# Minibinder design against a DYW domain-containing protein

The target is a DYW domain-containing protein from Pentapetalae, and the sequence used may be just one domain of it.

Target sequence: MEKIRDAGAYVSMSNIYAATGQWERVGKVKKAMRERGIRKVTAYSWVEINHKTHVFTVNDKSHPESAKIMNKIDTLAKEMEKEGYKPDISCALHNEDEEIKVESLKYHSERLAIAFALIGTPEGSPIVVMKNLRACTDCHAAIKVITKIVGREIIVRDSSRFHHFRDGLCSCGDFW

The site combines a helical face around W23 and M33, a loop running through T42 and Y44, and strands bearing W46 and V55. The binder has 63 residues and three helices.

Starting binder: PSEEELNRRLRPIMERMMRILREKPEYEEKFDEFMELVSEADQEFFKILLDIMEEILELIENQ

Folding the sequences together gives this model.
Amino acid sequence: MEKIRDAGAYVSMSNIYAATGQWERVGKVKKAMRERGIRKVTAYSWVEINHKTHVFTVNDKSHPESAKIMNKIDTLAKEMEKEGYKPDISCALHNEDEEIKVESLKYHSERLAIAFALIGTPEGSPIVVMKNLRACTDCHAAIKVITKIVGREIIVRDSSRFHHFRDGLCSCGDFW
Amino acid sequence: PSEEELNRRLRPIMERMMRILREKPEYEEKFDEFMELVSEADQEFFKILLDIMEEILELIENQ
């Protein structure tokens, strides 16, 4: 008992020291990034379905169900157009052609996460999406329209607050 | 590596992070800081951060 306990304590202490060293490396990278002024804004969104986390970034084709997700997005985009949704290209960060900017908005991380959740959850159930950054104005408007089309509640927790989307409206009153 | 490849690596890393948080919520602040750095990093620093986090996760998972 004592020998086993002592060996386990030494292994645990060794792993703690090794992990501390790796966290120090993260701190050094943070310092280097700040010193070089490196700043790239990458949004991530995720959903938990059946105790499994599914993570997306912009135009993420790496998910096993990517083809179904992209098809769902394209179908929703057509229905959203019929509902009068107009993309707000001010949310596109690149100095690209307008057509490329409009197309890119369809594949923002929260749009991918929502599309996957629509495919992978029972009708009528609420959808909960997490995002590491504030929802952009285009995606906020798009999600309102999506709730009208699909008749489901969508809850987005972004960096600022929870947004409860239902029946074309958001609980934030369009202020976030 | 391309940005697409790096994002593909990130998915399983986040899945492991969320699994760890269910049992060890004390890592939440550090994992949140990591995700902030990843969102701000260029491709060079993005790769470095992923390499470091894979080592951290392995150490935590072997505790």

All structures and binding effects here are computed, not measured. Each variant is compared with the template, the best design up to that point. Replacements are always in the binder.

## N7D/F45V

Binder N7, in helix 1, grazes target Y44 and T57, while F45, in helix 3, lies against target V29, A32, M33, R36 and I38. Against the template, N7D/F45V is predicted to bind more weakly. No reliable pose emerges. Valine may be too small for this largely hydrophobic patch, although the new charge at position 7 could also contribute.

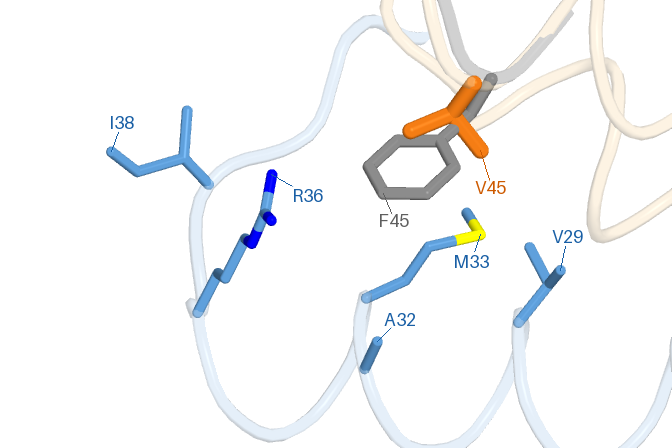
F45V beside target V29, A32, M33, R36 and I38, with the old side chain gray, the new one orange and target residues blue. Dashes in these pictures mark polar contacts in a single prediction; the text counts only contacts that most of the models share.

## I52F

Binder I52, in helix 3, rests on target Q22 and R25. I52F likely gives a far poorer binder than the template. Its placement is uncertain, and the rigid ring may not fit where isoleucine does.

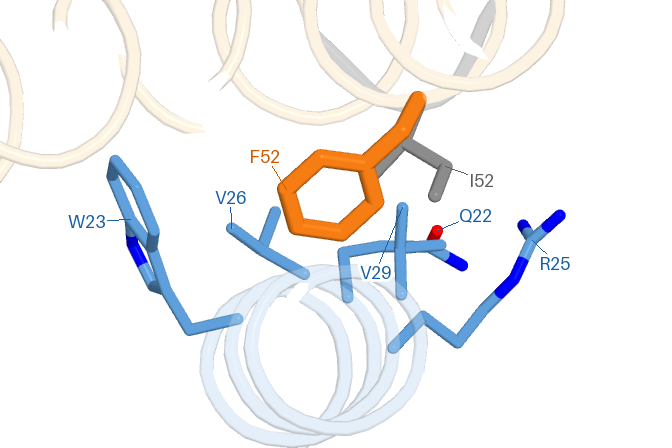
I52F laid onto the earlier design's pose, with target Q22, W23, R25, V26 and V29.

## I52H

The same isoleucine, against target Q22 and R25, becomes histidine. Carrying I52H, the binder is expected to bind less well. No dependable pose results, which suggests that a smaller, polar ring is also a poor substitute.

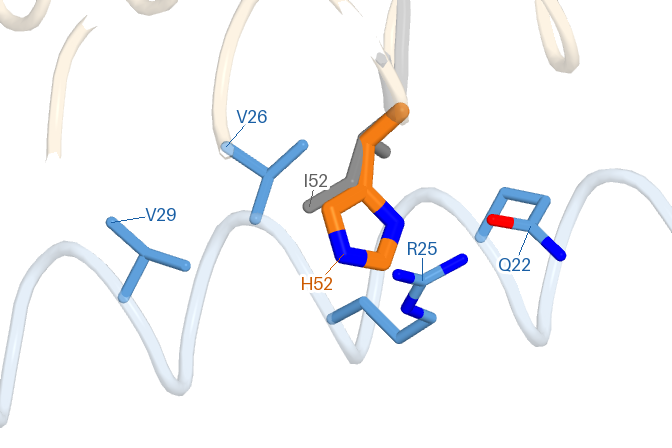
I52H laid onto the earlier design's pose, with target Q22, R25, V26 and V29.

## I52Y

Tyrosine now takes the place of I52 beside target Q22 and R25. The prediction for I52Y is a worse binder, again without a trustworthy pose. Together, these variants suggest a preference for a branched aliphatic chain over a flat ring, though the contacts do not explain why phenylalanine fares worst.

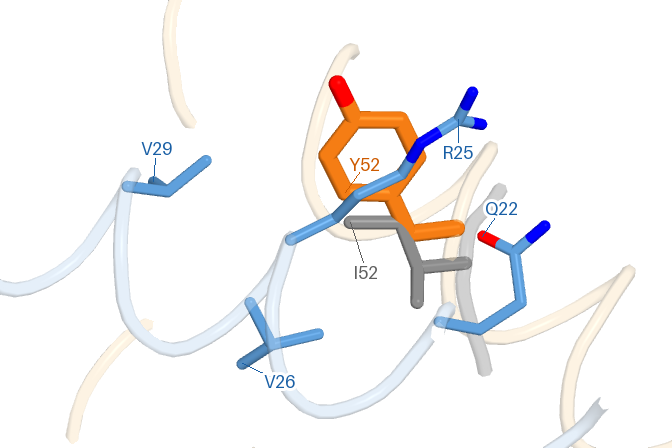
I52Y with target Q22, R25, V26 and V29.

## L37I/E40V

In binder helix 2, L37 lies on target K30. Binder E40 forms salt bridges with target R34 and R39, and its backbone hydrogen-bonds to that of target K40. The binding outlook for L37I/E40V is likely negative. The complex is not confidently modelled. Valine cannot pair with arginine, and both new residues are β-branched, which may strain the helix.

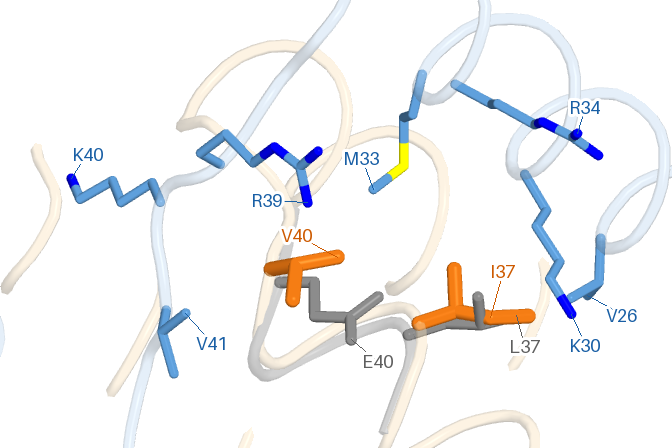
L37I/E40V with target V26, K30, M33, R34, R39, K40 and V41.

## F31M/E55D

Binder F31, in helix 2, contacts target W23. Binder E55, in helix 3, packs against and hydrogen-bonds to target Q22 and forms a salt bridge with target R25. F31M/E55D probably makes little difference to predicted binding, and the template stays.

M31 finds no consistent partner, and binder I52 loses touch with Q22. D55 gives up the hydrogen bond but keeps the packing and salt bridge, so the charge may matter more than the chain length.

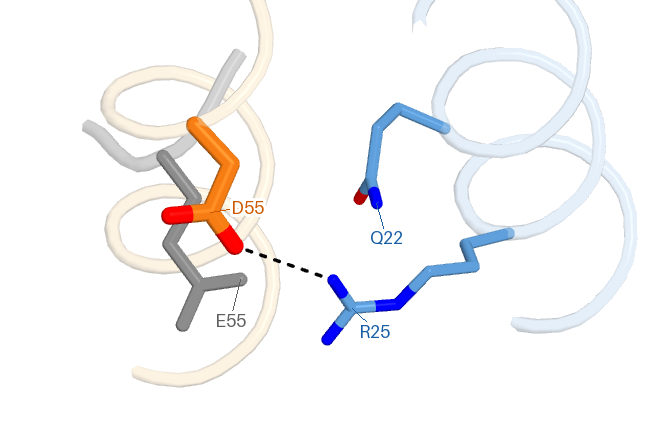
E55D with target Q22 and R25.

## L37Y/I56A

Binder L37 rests on target K30, and I56, in helix 3, on target Q22 and W23. L37Y/I56A is predicted to leave a much poorer binder than the template. No clear pose emerges. Alanine may leave a gap over the tryptophan, or tyrosine may crowd the target helix.

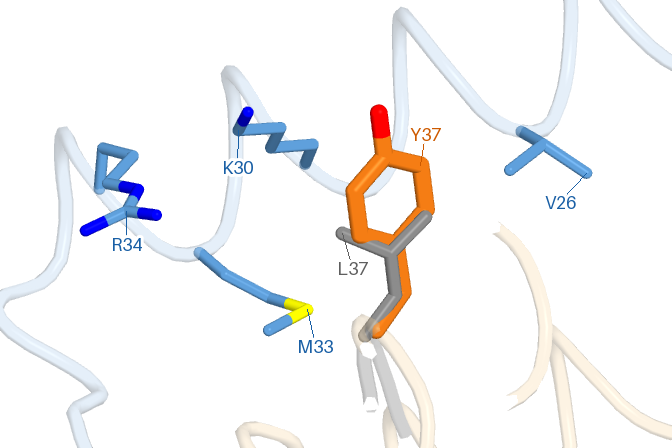
L37Y with target V26, K30, M33 and R34.

## E4A/A41Y

Binder E4, in helix 1, has no lasting target contact, while A41, in the loop after helix 2, touches target M33. E4A/A41Y likely binds far more weakly than the template, and its pose is unresolved. Too little room for tyrosine beside M33 is a plausible cause, though neither replacement is tested alone.

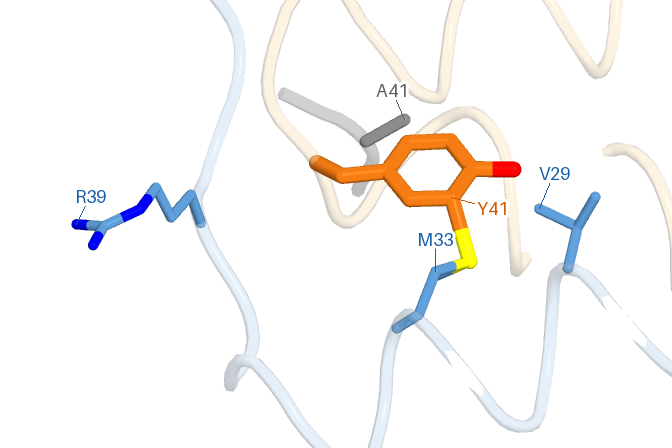
A41Y with target V29, M33 and R39.

## L49R/Q63K

Binder L49, in helix 3, meets target V29, and the terminal Q63 brushes target N15. With L49R/Q63K, predicted binding is severely impaired. The variant has no reliable placement. Arginine would bring charge to a hydrophobic contact on an already basic helix, a likely but unisolated cause.

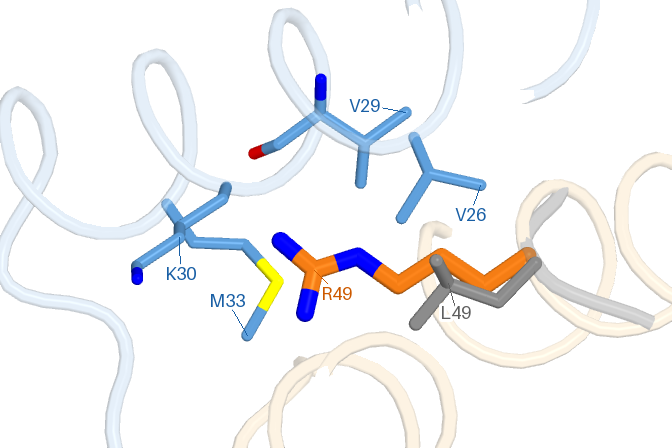
L49R laid onto the earlier design's pose, with target V26, V29, K30 and M33.

## S39G

Binder S39, near the end of helix 2, makes a backbone-to-backbone hydrogen bond with target T42. S39G is modelled as a far better binder and becomes the template.

G39 keeps that bond. Binder N7 now packs against target Y44, binder M35 reaches target W46, and binder E15 hydrogen-bonds to the backbone of target T53. In helix 3, L59 leaves target A18 and N62 loses its backbone hydrogen bond to target N15. Removing the side chain may let the binder settle closer to the target's loop and strands.

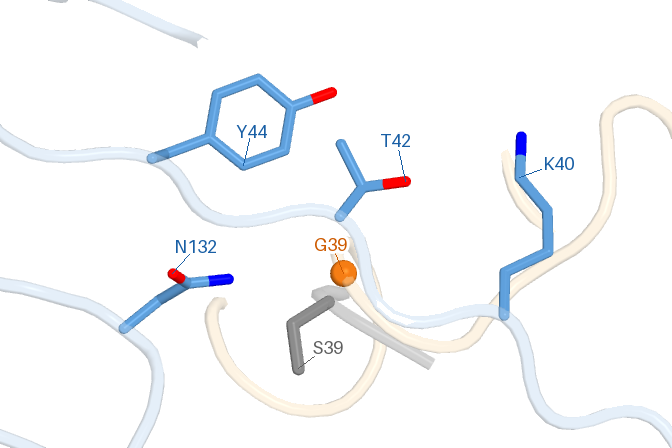
S39G with target K40, T42, Y44 and N132.

## K30F/L37P

In helix 2, binder K30 lies on target W23, and binder L37 on target K30. The predicted binding outlook for K30F/L37P is strongly negative, with no convincing pose. Proline lacks the amide hydrogen a helix needs and may distort the approach to G39, although phenylalanine could share the blame.

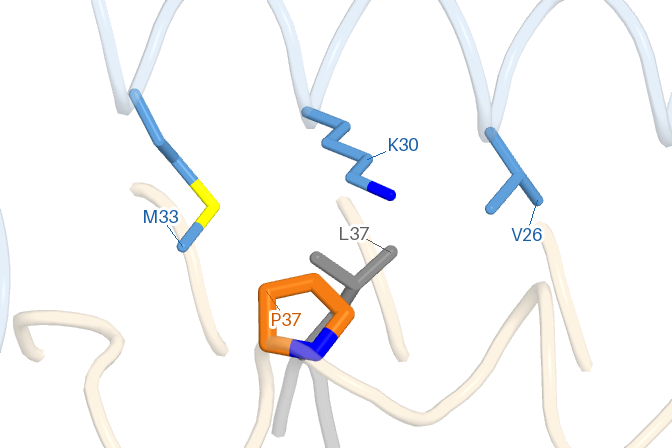
L37P laid onto the earlier design's pose, with target V26, K30 and M33.

## L59A

Binder L59, late in helix 3, touches target A19. L59A probably leaves binding about the same and is not kept. Alanine still reaches A19, while binder E40 loses its backbone bond to target K40. A large side chain seems unnecessary at this edge of the interface.

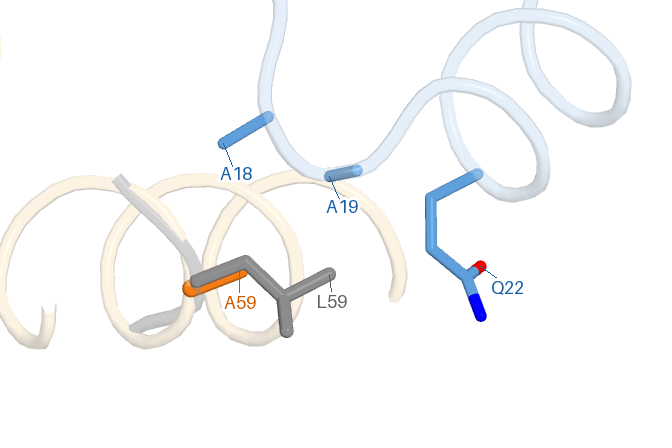
L59A with target A18, A19 and Q22.

## E15Q/Y27E

Binder E15, in helix 1, hydrogen-bonds to target T53, including its backbone. Binder Y27, in helix 2, hydrogen-bonds to the backbone of target N15. E15Q/Y27E is predicted to bind better than the template, and both replacements are carried forward.

Q15 bonds to the backbones of target H51 and T53, while E27 only skims target W23. Binder L59 and N62 regain their contacts with target A18 and N15, but binder M35 and I56 stop packing against target N132 and A19, respectively. Glutamine can donate hydrogen bonds as well as accept them, which may suit an exposed backbone, but the gain belongs to the pair.

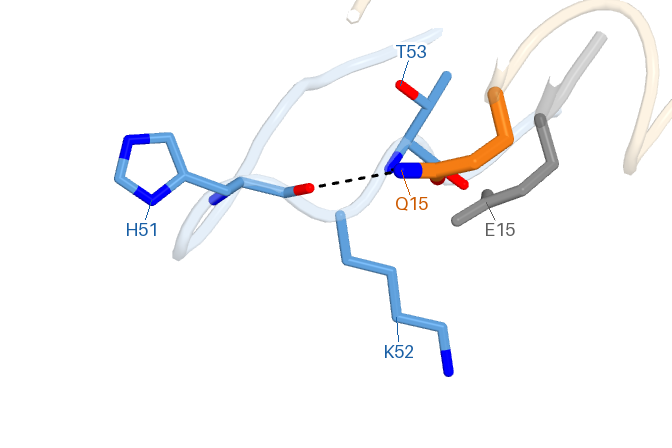
E15Q with target H51, K52 and T53.

## K30R/I56V

Binder K30 and I56 both lie against target W23, and I56 also touches target Q22. Despite the similar chemistry, K30R/I56V likely gives a much poorer binder than the template. No firm pose is found. As with I56A, shortening position 56 may uncover W23, but both variants carry another replacement.

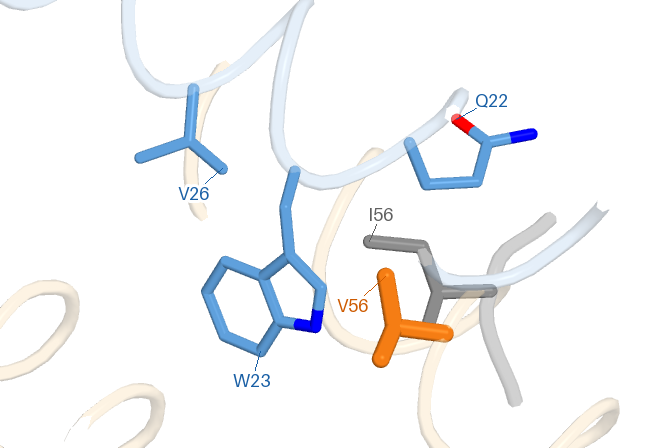
I56V with target Q22, W23 and V26.

## D32M

Binder D32, in helix 2, forms a salt bridge with target R157. Carrying D32M, the binder improves in predicted binding and becomes the template.

M32 packs against target W46, M130 and R157, and binder M18 gains contact with target E48. A flexible nonpolar chain covering this patch probably offers more than the salt bridge does.

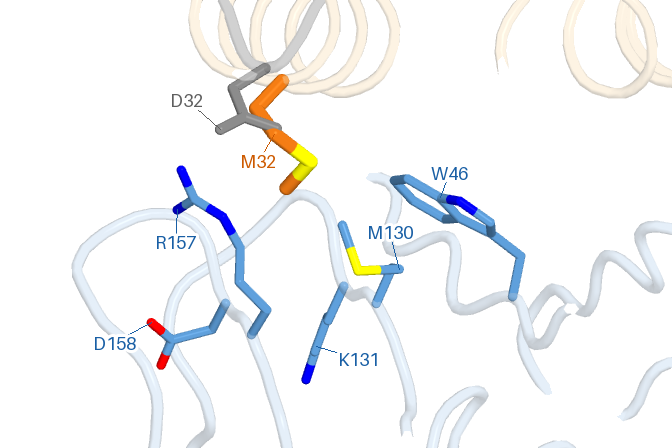
D32M with target W46, M130, K131, R157 and D158.

## E36D

Binder E36, in helix 2, lightly touches target N132 and S159. E36D is expected to bind worse, so the template stays.

D36 grazes only N132. Binder M18 loses target E48, while binder E3 gains a salt bridge with target K40. These shifts do not clearly explain the result, but aspartate's lower helix propensity may contribute.

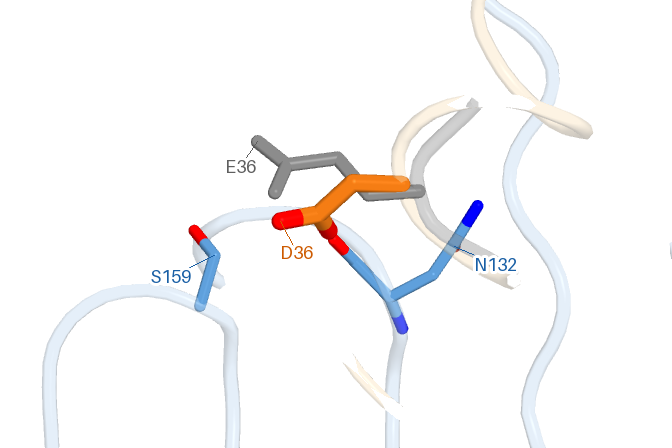
E36D with target N132 and S159.

## The best design

The best design carries E15Q/Y27E/D32M/S39G. It is predicted to bind far better than the starting binder, with a confidently modelled interface.

Final binder: PSEEELNRRLRPIMQRMMRILREKPEEEEKFMEFMELVGEADQEFFKILLDIMEEILELIENQ

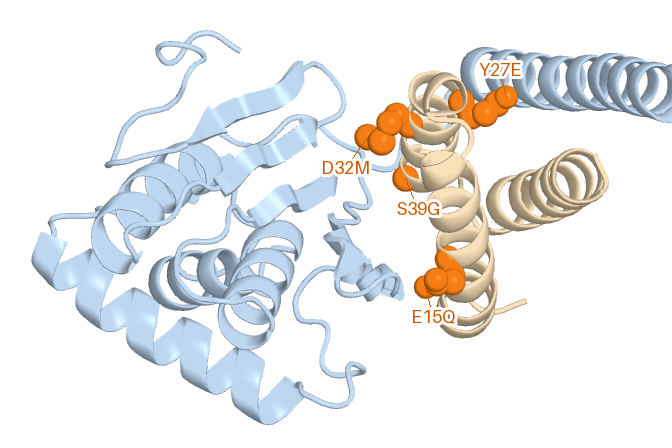
The whole final complex, with the target pale blue, the binder pale orange and side chains that differ from the start as orange spheres.

## What the predictions favor

Along the target's loop and strands, the predictions favor glycine at binder position 39, bonded through its backbone to target T42, and methionine at 32 over target W46 and M130. Binder L10, M14, M18, M35 and V38 complete the nonpolar cover of target Y44 and W46. Glutamine at 15 suits the nearby target backbone, though it is tested only with E27.

On the helical face, they favor isoleucine over rings at binder position 52. Paired replacements support, less firmly, keeping binder F45, L49, I56, L37 and K30, along with a small residue at 41. Acidic residues at binder 40 and 55 pair with target R34 and R25, and glutamate is preferred to aspartate at 36. Binder positions 31, 55 and 59 tolerate the replacements tried.

The likely things to avoid are proline within helix 2, bulk beside target M33, charge against target V29, and shorter side chains at binder positions 45 and 56.